# A nanobody against a recombinase zinc ribbon protein

A tryptophan on a helix is the most distinctive residue of the site studied here, on a recombinase zinc beta ribbon domain-containing protein from Bacillota. The sequence used may represent only one domain of that protein. The binder was a nanobody, numbered sequentially along its chain rather than by an antibody scheme.

Target sequence: MSLLKGLIYCSKCGKKHKFKKRAKKHTYVCSTYDNYGANHCSRNQINEDEVLWLISGHFNIFEDEIDRSFIQDNISKIIGNPESEEVKVIYKNGEESIYSSSLIIR

Starting nanobody: QVQLVETGGGLVQPGGSLKLSCAASGSDIRFYAMGWYRQAPGKQRELVATMRSPSNIDSEDSVKGRFTISRDNAKNTVYLQMNSLKPEDTAVYYCNAIKLGSTVTEYWGQGTQVTVSS

The predicted pose of the binder on its target:
Amino acid sequence: MSLLKGLIYCSKCGKKHKFKKRAKKHTYVCSTYDNYGANHCSRNQINEDEVLWLISGHFNIFEDEIDRSFIQDNISKIIGNPESEEVKVIYKNGEESIYSSSLIIR
Amino acid sequence: QVQLVETGGGLVQPGGSLKLSCAASGSDIRFYAMGWYRQAPGKQRELVATMRSPSNIDSEDSVKGRFTISRDNAKNTVYLQMNSLKPEDTAVYYCNAIKLGSTVTEYWGQGTQVTVSS
């Protein structure tokens, strides 16, 4: 299911991302882009598996231990920056994790 | 600190096979995206294959169908099965581990030589 629904925001327009399922991949795209197109915002696609991997490393737990309850208990919000290609996870305790999608494909 | 040790390289004839191993110590490989890279003389290091989980595998087009990345979590070891080897596969092969978090943590092995020659 969509573990991160309602938690992801686009840094360019400030609006939430919408969940998209593509070939069994769970992704999230900027709702402004999805509703109004590229003239209004960037696609700013964020892959659920990459965010879960970041969360897994932060808490030192395996990805299959991360369910919706865990997410709701520990994650405050997620911010995608389409210009820097960075994704920031903000935890409820005030800590943050950051990754760039370009680091995954070296 | 994570340490990665590659083994299994060597000299093989075209069309042959090799299986590389990357034994990890110091952390559980399940927290990492594990990968194989290669570098031929005078060329840049290039990605060969990556694995975050059994269902999240990617590889370069030039090796698809010939090379297979796998892992054994109990042995904390990642493998690269190389089939139908060609002279252009000749390179030093490196194991890589990347963990994302508050900082990006990246480790490299020392490499193992693979030579494909008649």

Every structure, and every gain, loss or tie described below, was computed rather than measured. Each design made one change to the best design so far, called the incumbent, and was compared with it.

In the starting model, the target's tryptophan, W53, met all three of the binder's complementarity-determining regions (CDRs). CDR1 also lay against the target loop from N60 to F62, and CDR2 formed hydrogen bonds with the target's D49. CDR3 reached from the W53 helix to the strand containing E96 and Y99, and on to the target's final residue, R106.

## CDR3 at the target strand

The binder with S102T was predicted to match the incumbent. The original serine, in CDR3, formed a hydrogen bond with the backbone of the target's E96. Threonine retained the hydroxyl group and that bond, and also bonded to the target's H58. The added contact brought no evident benefit, and serine stayed.

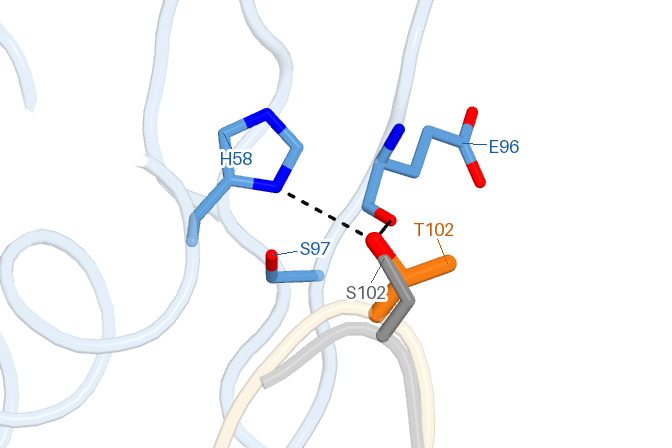
The S102T change beside target H58, E96 and S97, with the old side chain in gray, the new one in orange and target residues in blue. Here and below, any dashes link polar atoms that lie close in one sampled model; only those that persist from model to model count as bonds in the text.

## CDR1 along the tryptophan helix

Binding-wise, the Y32K variant was predicted to be severely impaired. The tyrosine had only grazed the target's W53, yet with lysine in its place the complex could not be modelled with confidence. So marginal a contact does not explain the loss, although the ring may have supported the shape of CDR1 in a way that a flexible, charged chain could not.

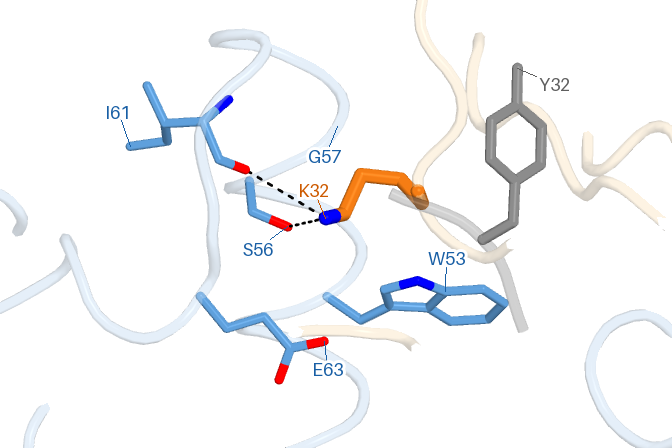
Y32K shown with target W53, S56, G57, I61 and E63.

For R30S, the predicted affinity went down. The binder's arginine had packed against the target's F62, whereas the serine design found no reliable binding position. Arginine's long side chain can lie across an aromatic ring, and serine was probably too short to offer a comparable surface.

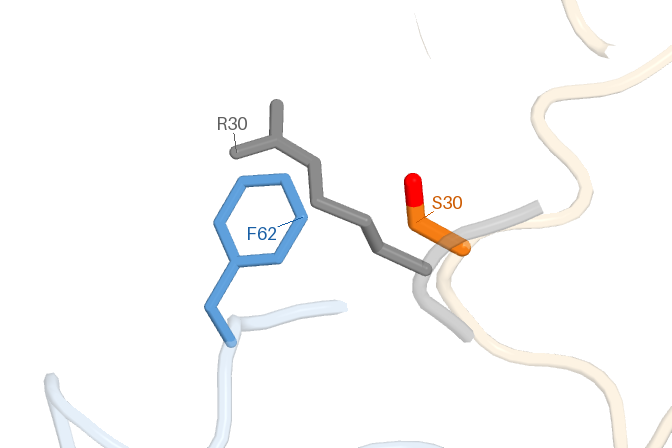
R30S shown with target F62.

The binder with A33T was expected to underperform the incumbent. Alanine's methyl group had rested against the target's W53, and with threonine the placement of the nanobody became uncertain. A branched, partly polar side chain may have been hard to accommodate so close to the indole ring.

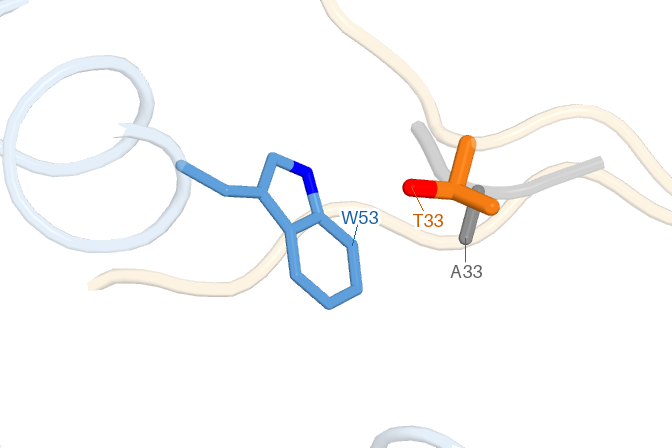
A33T shown with target W53.

In modelled binding, the Y32W variant was impaired. Tryptophan preserved the aromatic character of the tyrosine that had brushed the target's W53, but no dependable complex emerged. An aromatic ring alone was apparently insufficient at this position, where size or the hydroxyl group may also have mattered.

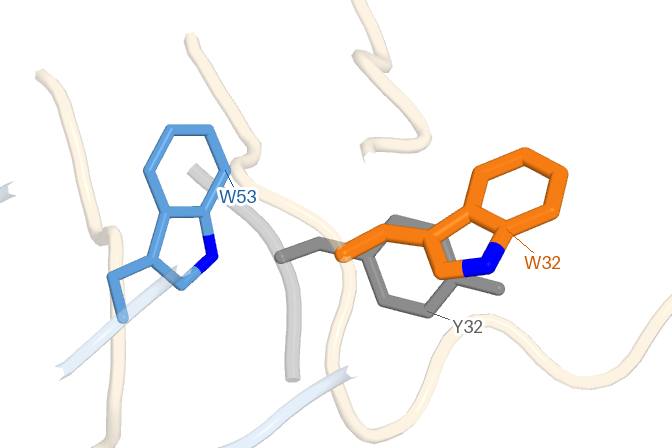
Y32W shown with target W53.

With Y32D, computed affinity fell. Aspartate put a short, negatively charged group in place of the ring at the edge of the target's W53, and the binding mode was again unresolved. Since lysine had also fared poorly, neither sign of charge seemed to offer a substitute for tyrosine.

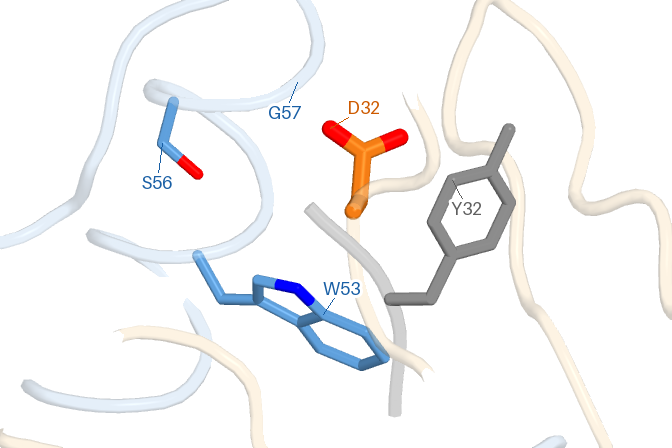
Y32D shown with target W53, S56 and G57.

The binder carrying Y32V was predicted to bind less well than the incumbent. Valine, small and nonpolar, gave no trustworthy model to set against tyrosine's faint contact with the target's W53. Basic, acidic, aliphatic and larger aromatic replacements had now all lost ground, suggesting that tyrosine served the binder's own structure in a way its target contacts did not reveal.

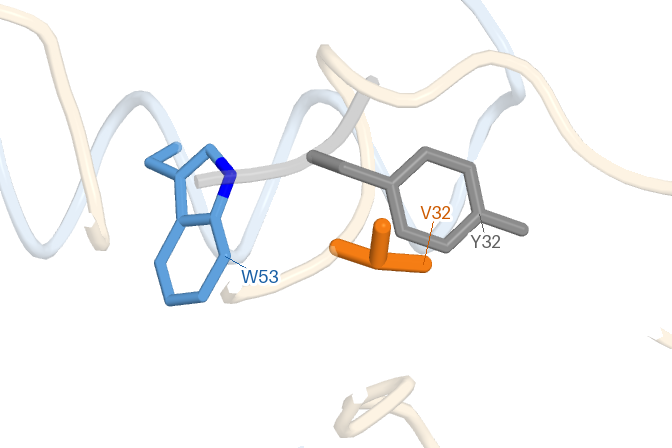
Y32V shown with target W53.

## CDR3 between helix and strand

As a binder, the G101Y variant was computed to be weaker. The CDR3 glycine had sat in loose contact with the target's L54, S97 and I98, where helix and strand come together. The tyrosine design could not be placed convincingly, perhaps because that space was too narrow for a ring.

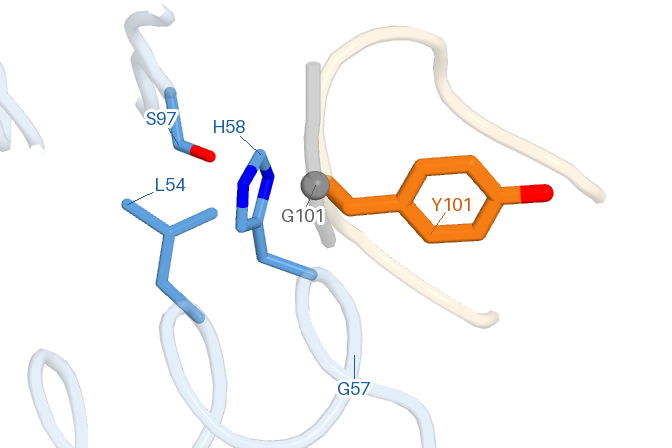
G101Y shown with target L54, G57, H58 and S97.

For K99W, predicted affinity dropped sharply. The binder's lysine had packed against the target's G57 and formed a hydrogen bond with its N60, whereas tryptophan left the complex poorly defined. Lysine's slender chain and terminal amine seem suited to passing over a glycine and reaching a polar partner, which a rigid indole could hardly imitate. The starting sequence remained the incumbent.

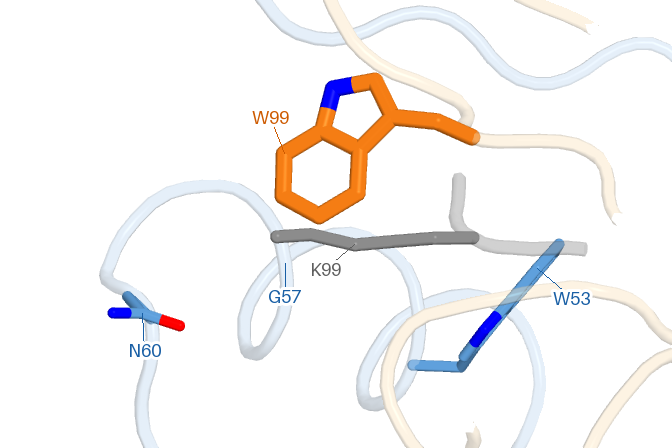
K99W shown with target W53, G57 and N60.

## CDR1 at the phenylalanine loop

The binder with D28N was predicted to outbind the incumbent by a wide margin. Aspartate and asparagine both packed against the target's F62. Elsewhere, the binder's I98 gained contact with the target's I104, while the backbone of the binder's F31 lost its hydrogen bond to the target's W53.

These shifts do not readily account for so large an effect. The change removed a negative charge while preserving shape, and a neutral amide may have been more comfortable beside an aromatic ring and the target's acidic stretch beginning at E63. D28N was carried forward.

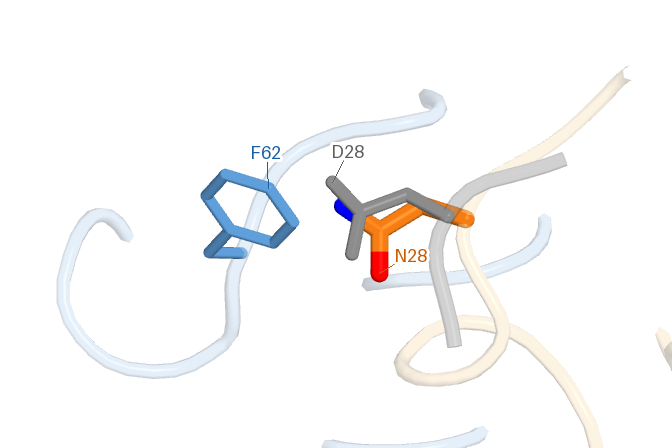
D28N shown with target F62.

## CDR3 and CDR2 around the hydrophobic patch

Binding was predicted to improve in the L100F variant. In the incumbent, this CDR3 leucine packed against the target's W53, Y99, L103 and I104. Phenylalanine kept those contacts and extended to the target's L54, plausibly because its broader ring filled the hydrophobic patch more completely. The binder also gained a salt bridge from its R30 to the target's E63, and packing between its T50 and the target's I104. This design became the incumbent.

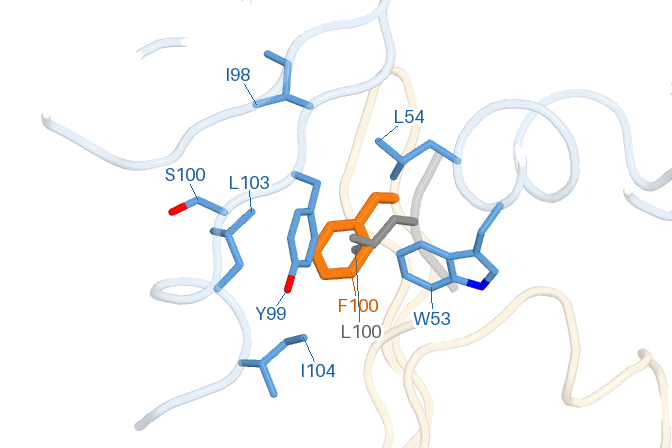
L100F shown with target W53, L54, I98, Y99, S100, L103 and I104.

With K99L, the expected affinity fell steeply. Lysine had packed on the target's G57 and formed hydrogen bonds with that residue's backbone and with N60, whereas leucine scarcely reached G57. The binder's R30 also lost its salt bridge, and its F100 lost contact with the target's L54. Taken with K99W, this suggested that the position needed a long side chain ending in a hydrogen-bond donor, and lysine was retained.

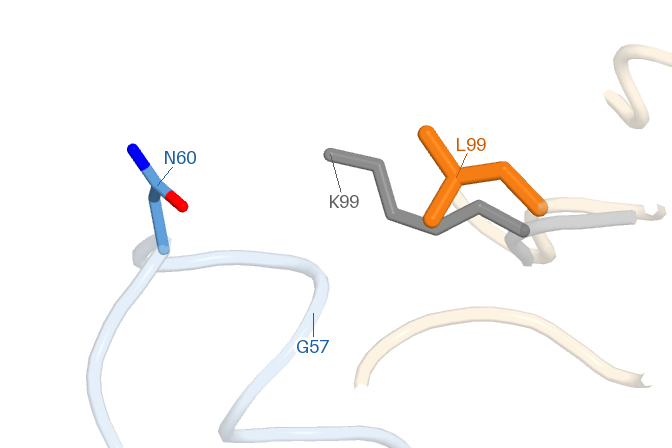
K99L shown with target G57 and N60.

The binder with R52N was predicted to perform about as well as the incumbent. The CDR2 arginine had formed a hydrogen bond with the target's Y99; asparagine did likewise and also packed against the target's W53. Nearby, the binder's S53 gained a hydrogen bond to the target's E63, and its P54 met the target's D49. Arginine's length and charge thus appeared dispensable, but the change offered no clear advantage and was not kept.

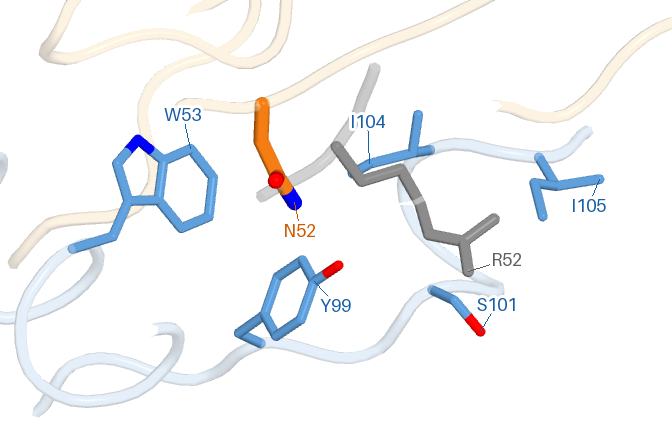
R52N shown with target W53, Y99, S101, I104 and I105.

In computed binding, the G101S variant was improved. Glycine had made only glancing contact with the target's H58, E96, S97 and I98, whereas serine formed a hydrogen bond with H58. Given the earlier result with tyrosine, the space probably had room for a small polar group but not a bulky one. The gain came even though the binder's F100 lost contact with the target's L54, so that contact did not appear essential. G101S joined D28N and L100F in the incumbent.

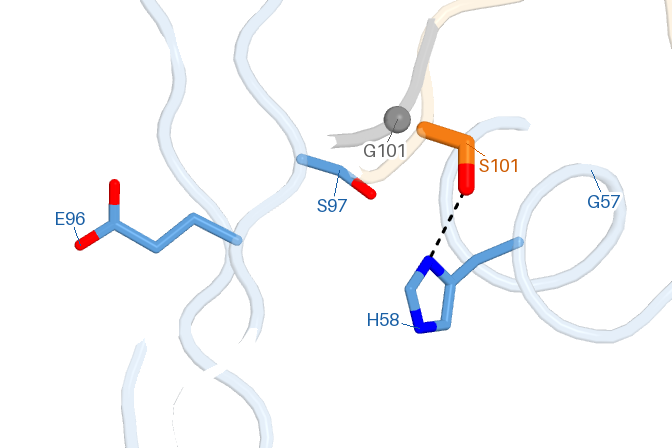
G101S shown with target G57, H58, E96 and S97.

For F100S, modelled affinity was much lower. Phenylalanine had packed against the target's W53, Y99, L103 and I104. Of these, serine kept only L103, although it also lay against the target's I98 and made a backbone-to-backbone hydrogen bond with it.

The other loops shifted too. The binder's N28 left the target's F62, and its R52 exchanged a salt bridge with E50 and packing on W53 for contact with the target's S101, while the binder's S53 and P54 moved against W53. The new contacts apparently could not replace hydrophobic bulk, consistent with the predicted order of phenylalanine, then leucine, then serine. Phenylalanine stayed.

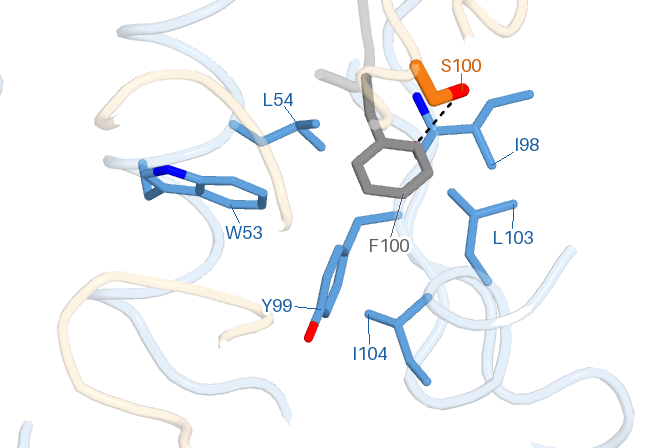
F100S shown with target W53, L54, I98, Y99, L103 and I104.

## The CDR1 and CDR2 flanks

The binder with R30W was expected to outbind the incumbent. Arginine had packed against the target's F62, with a backbone hydrogen bond to its W53. Tryptophan preserved both interactions, added packing on the target's W53 and E63, and formed a hydrogen bond with E63. Together with R30S, this suggested that the position rewarded a large contact surface and did not require positive charge.

Elsewhere, the binder's L47 gained a backbone-to-backbone hydrogen bond with the target's R106, the backbone of its R52 bonded to the target's Y99, and its S53 packed on the target's W53. The binder's A33 and R52 both left W53, and R52 lost its salt bridge to the target's E50. R30W was carried forward.

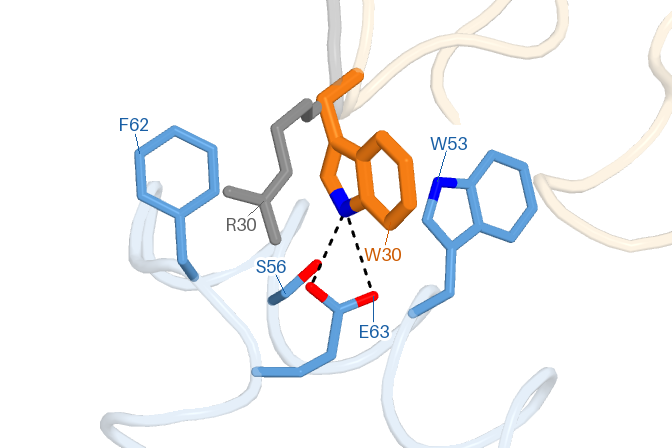
R30W shown with target W53, S56, F62 and E63.

Binding was predicted to be essentially unchanged in the D58T variant. This CDR2 aspartate had only skimmed the target's I105, and threonine made no consistent contact with the target. The position probably lay too far toward the periphery for its charge to matter, and aspartate was retained.

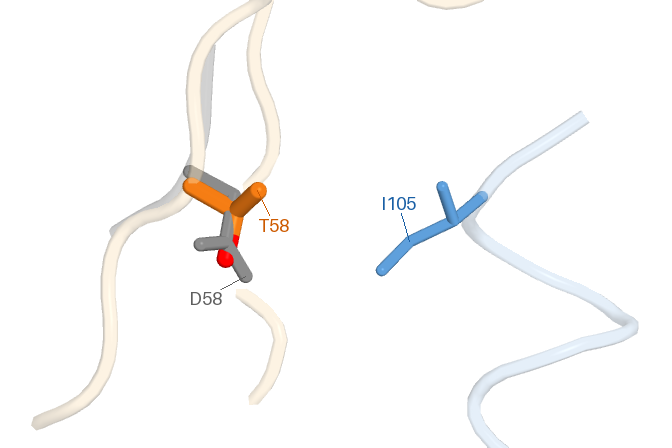
D58T shown with target I105.

## The interface as a whole

The best design combined D28N, R30W, L100F and G101S. It was predicted to bind far better than the starting nanobody, and its interface was modelled with confidence.

Final nanobody: QVQLVETGGGLVQPGGSLKLSCAASGSNIWFYAMGWYRQAPGKQRELVATMRSPSNIDSEDSVKGRFTISRDNAKNTVYLQMNSLKPEDTAVYYCNAIKFSSTVTEYWGQGTQVTVSS

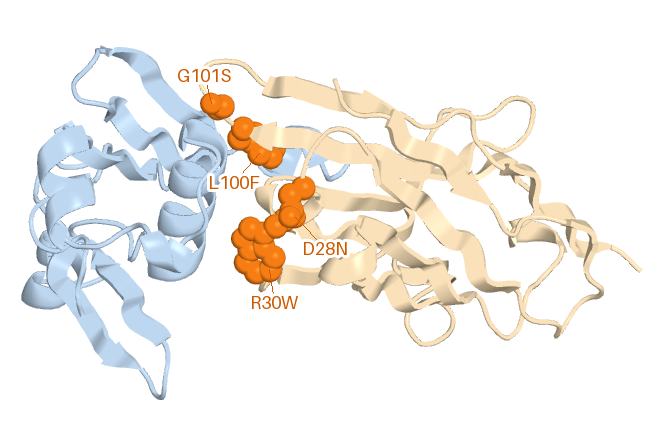
The whole final complex, with the target in pale blue, the binder in pale orange and the side chains that differ from the start as orange spheres.

The predictions favored a large hydrophobic side chain at binder position 100, with phenylalanine the best of those tried, against the target's I98, Y99, L103 and I104. Beside it, they favored lysine at binder position 99 to reach the target's G57 and N60, and a small serine at binder position 101 to bond with its H58. In CDR1, they favored tryptophan at position 30, spanning the target's W53, F62 and E63, and neutral asparagine at position 28 against F62. Binder positions 52, 58 and 102 each tolerated the polar alternative tried.

The predictions argued against hydrophobic replacements for the binder's K99, serine at its positions 30 or 100, a bulky ring at 101, threonine at 33 and a negative charge at 28. They also favored leaving the binder's Y32 in place, however little it touched the target.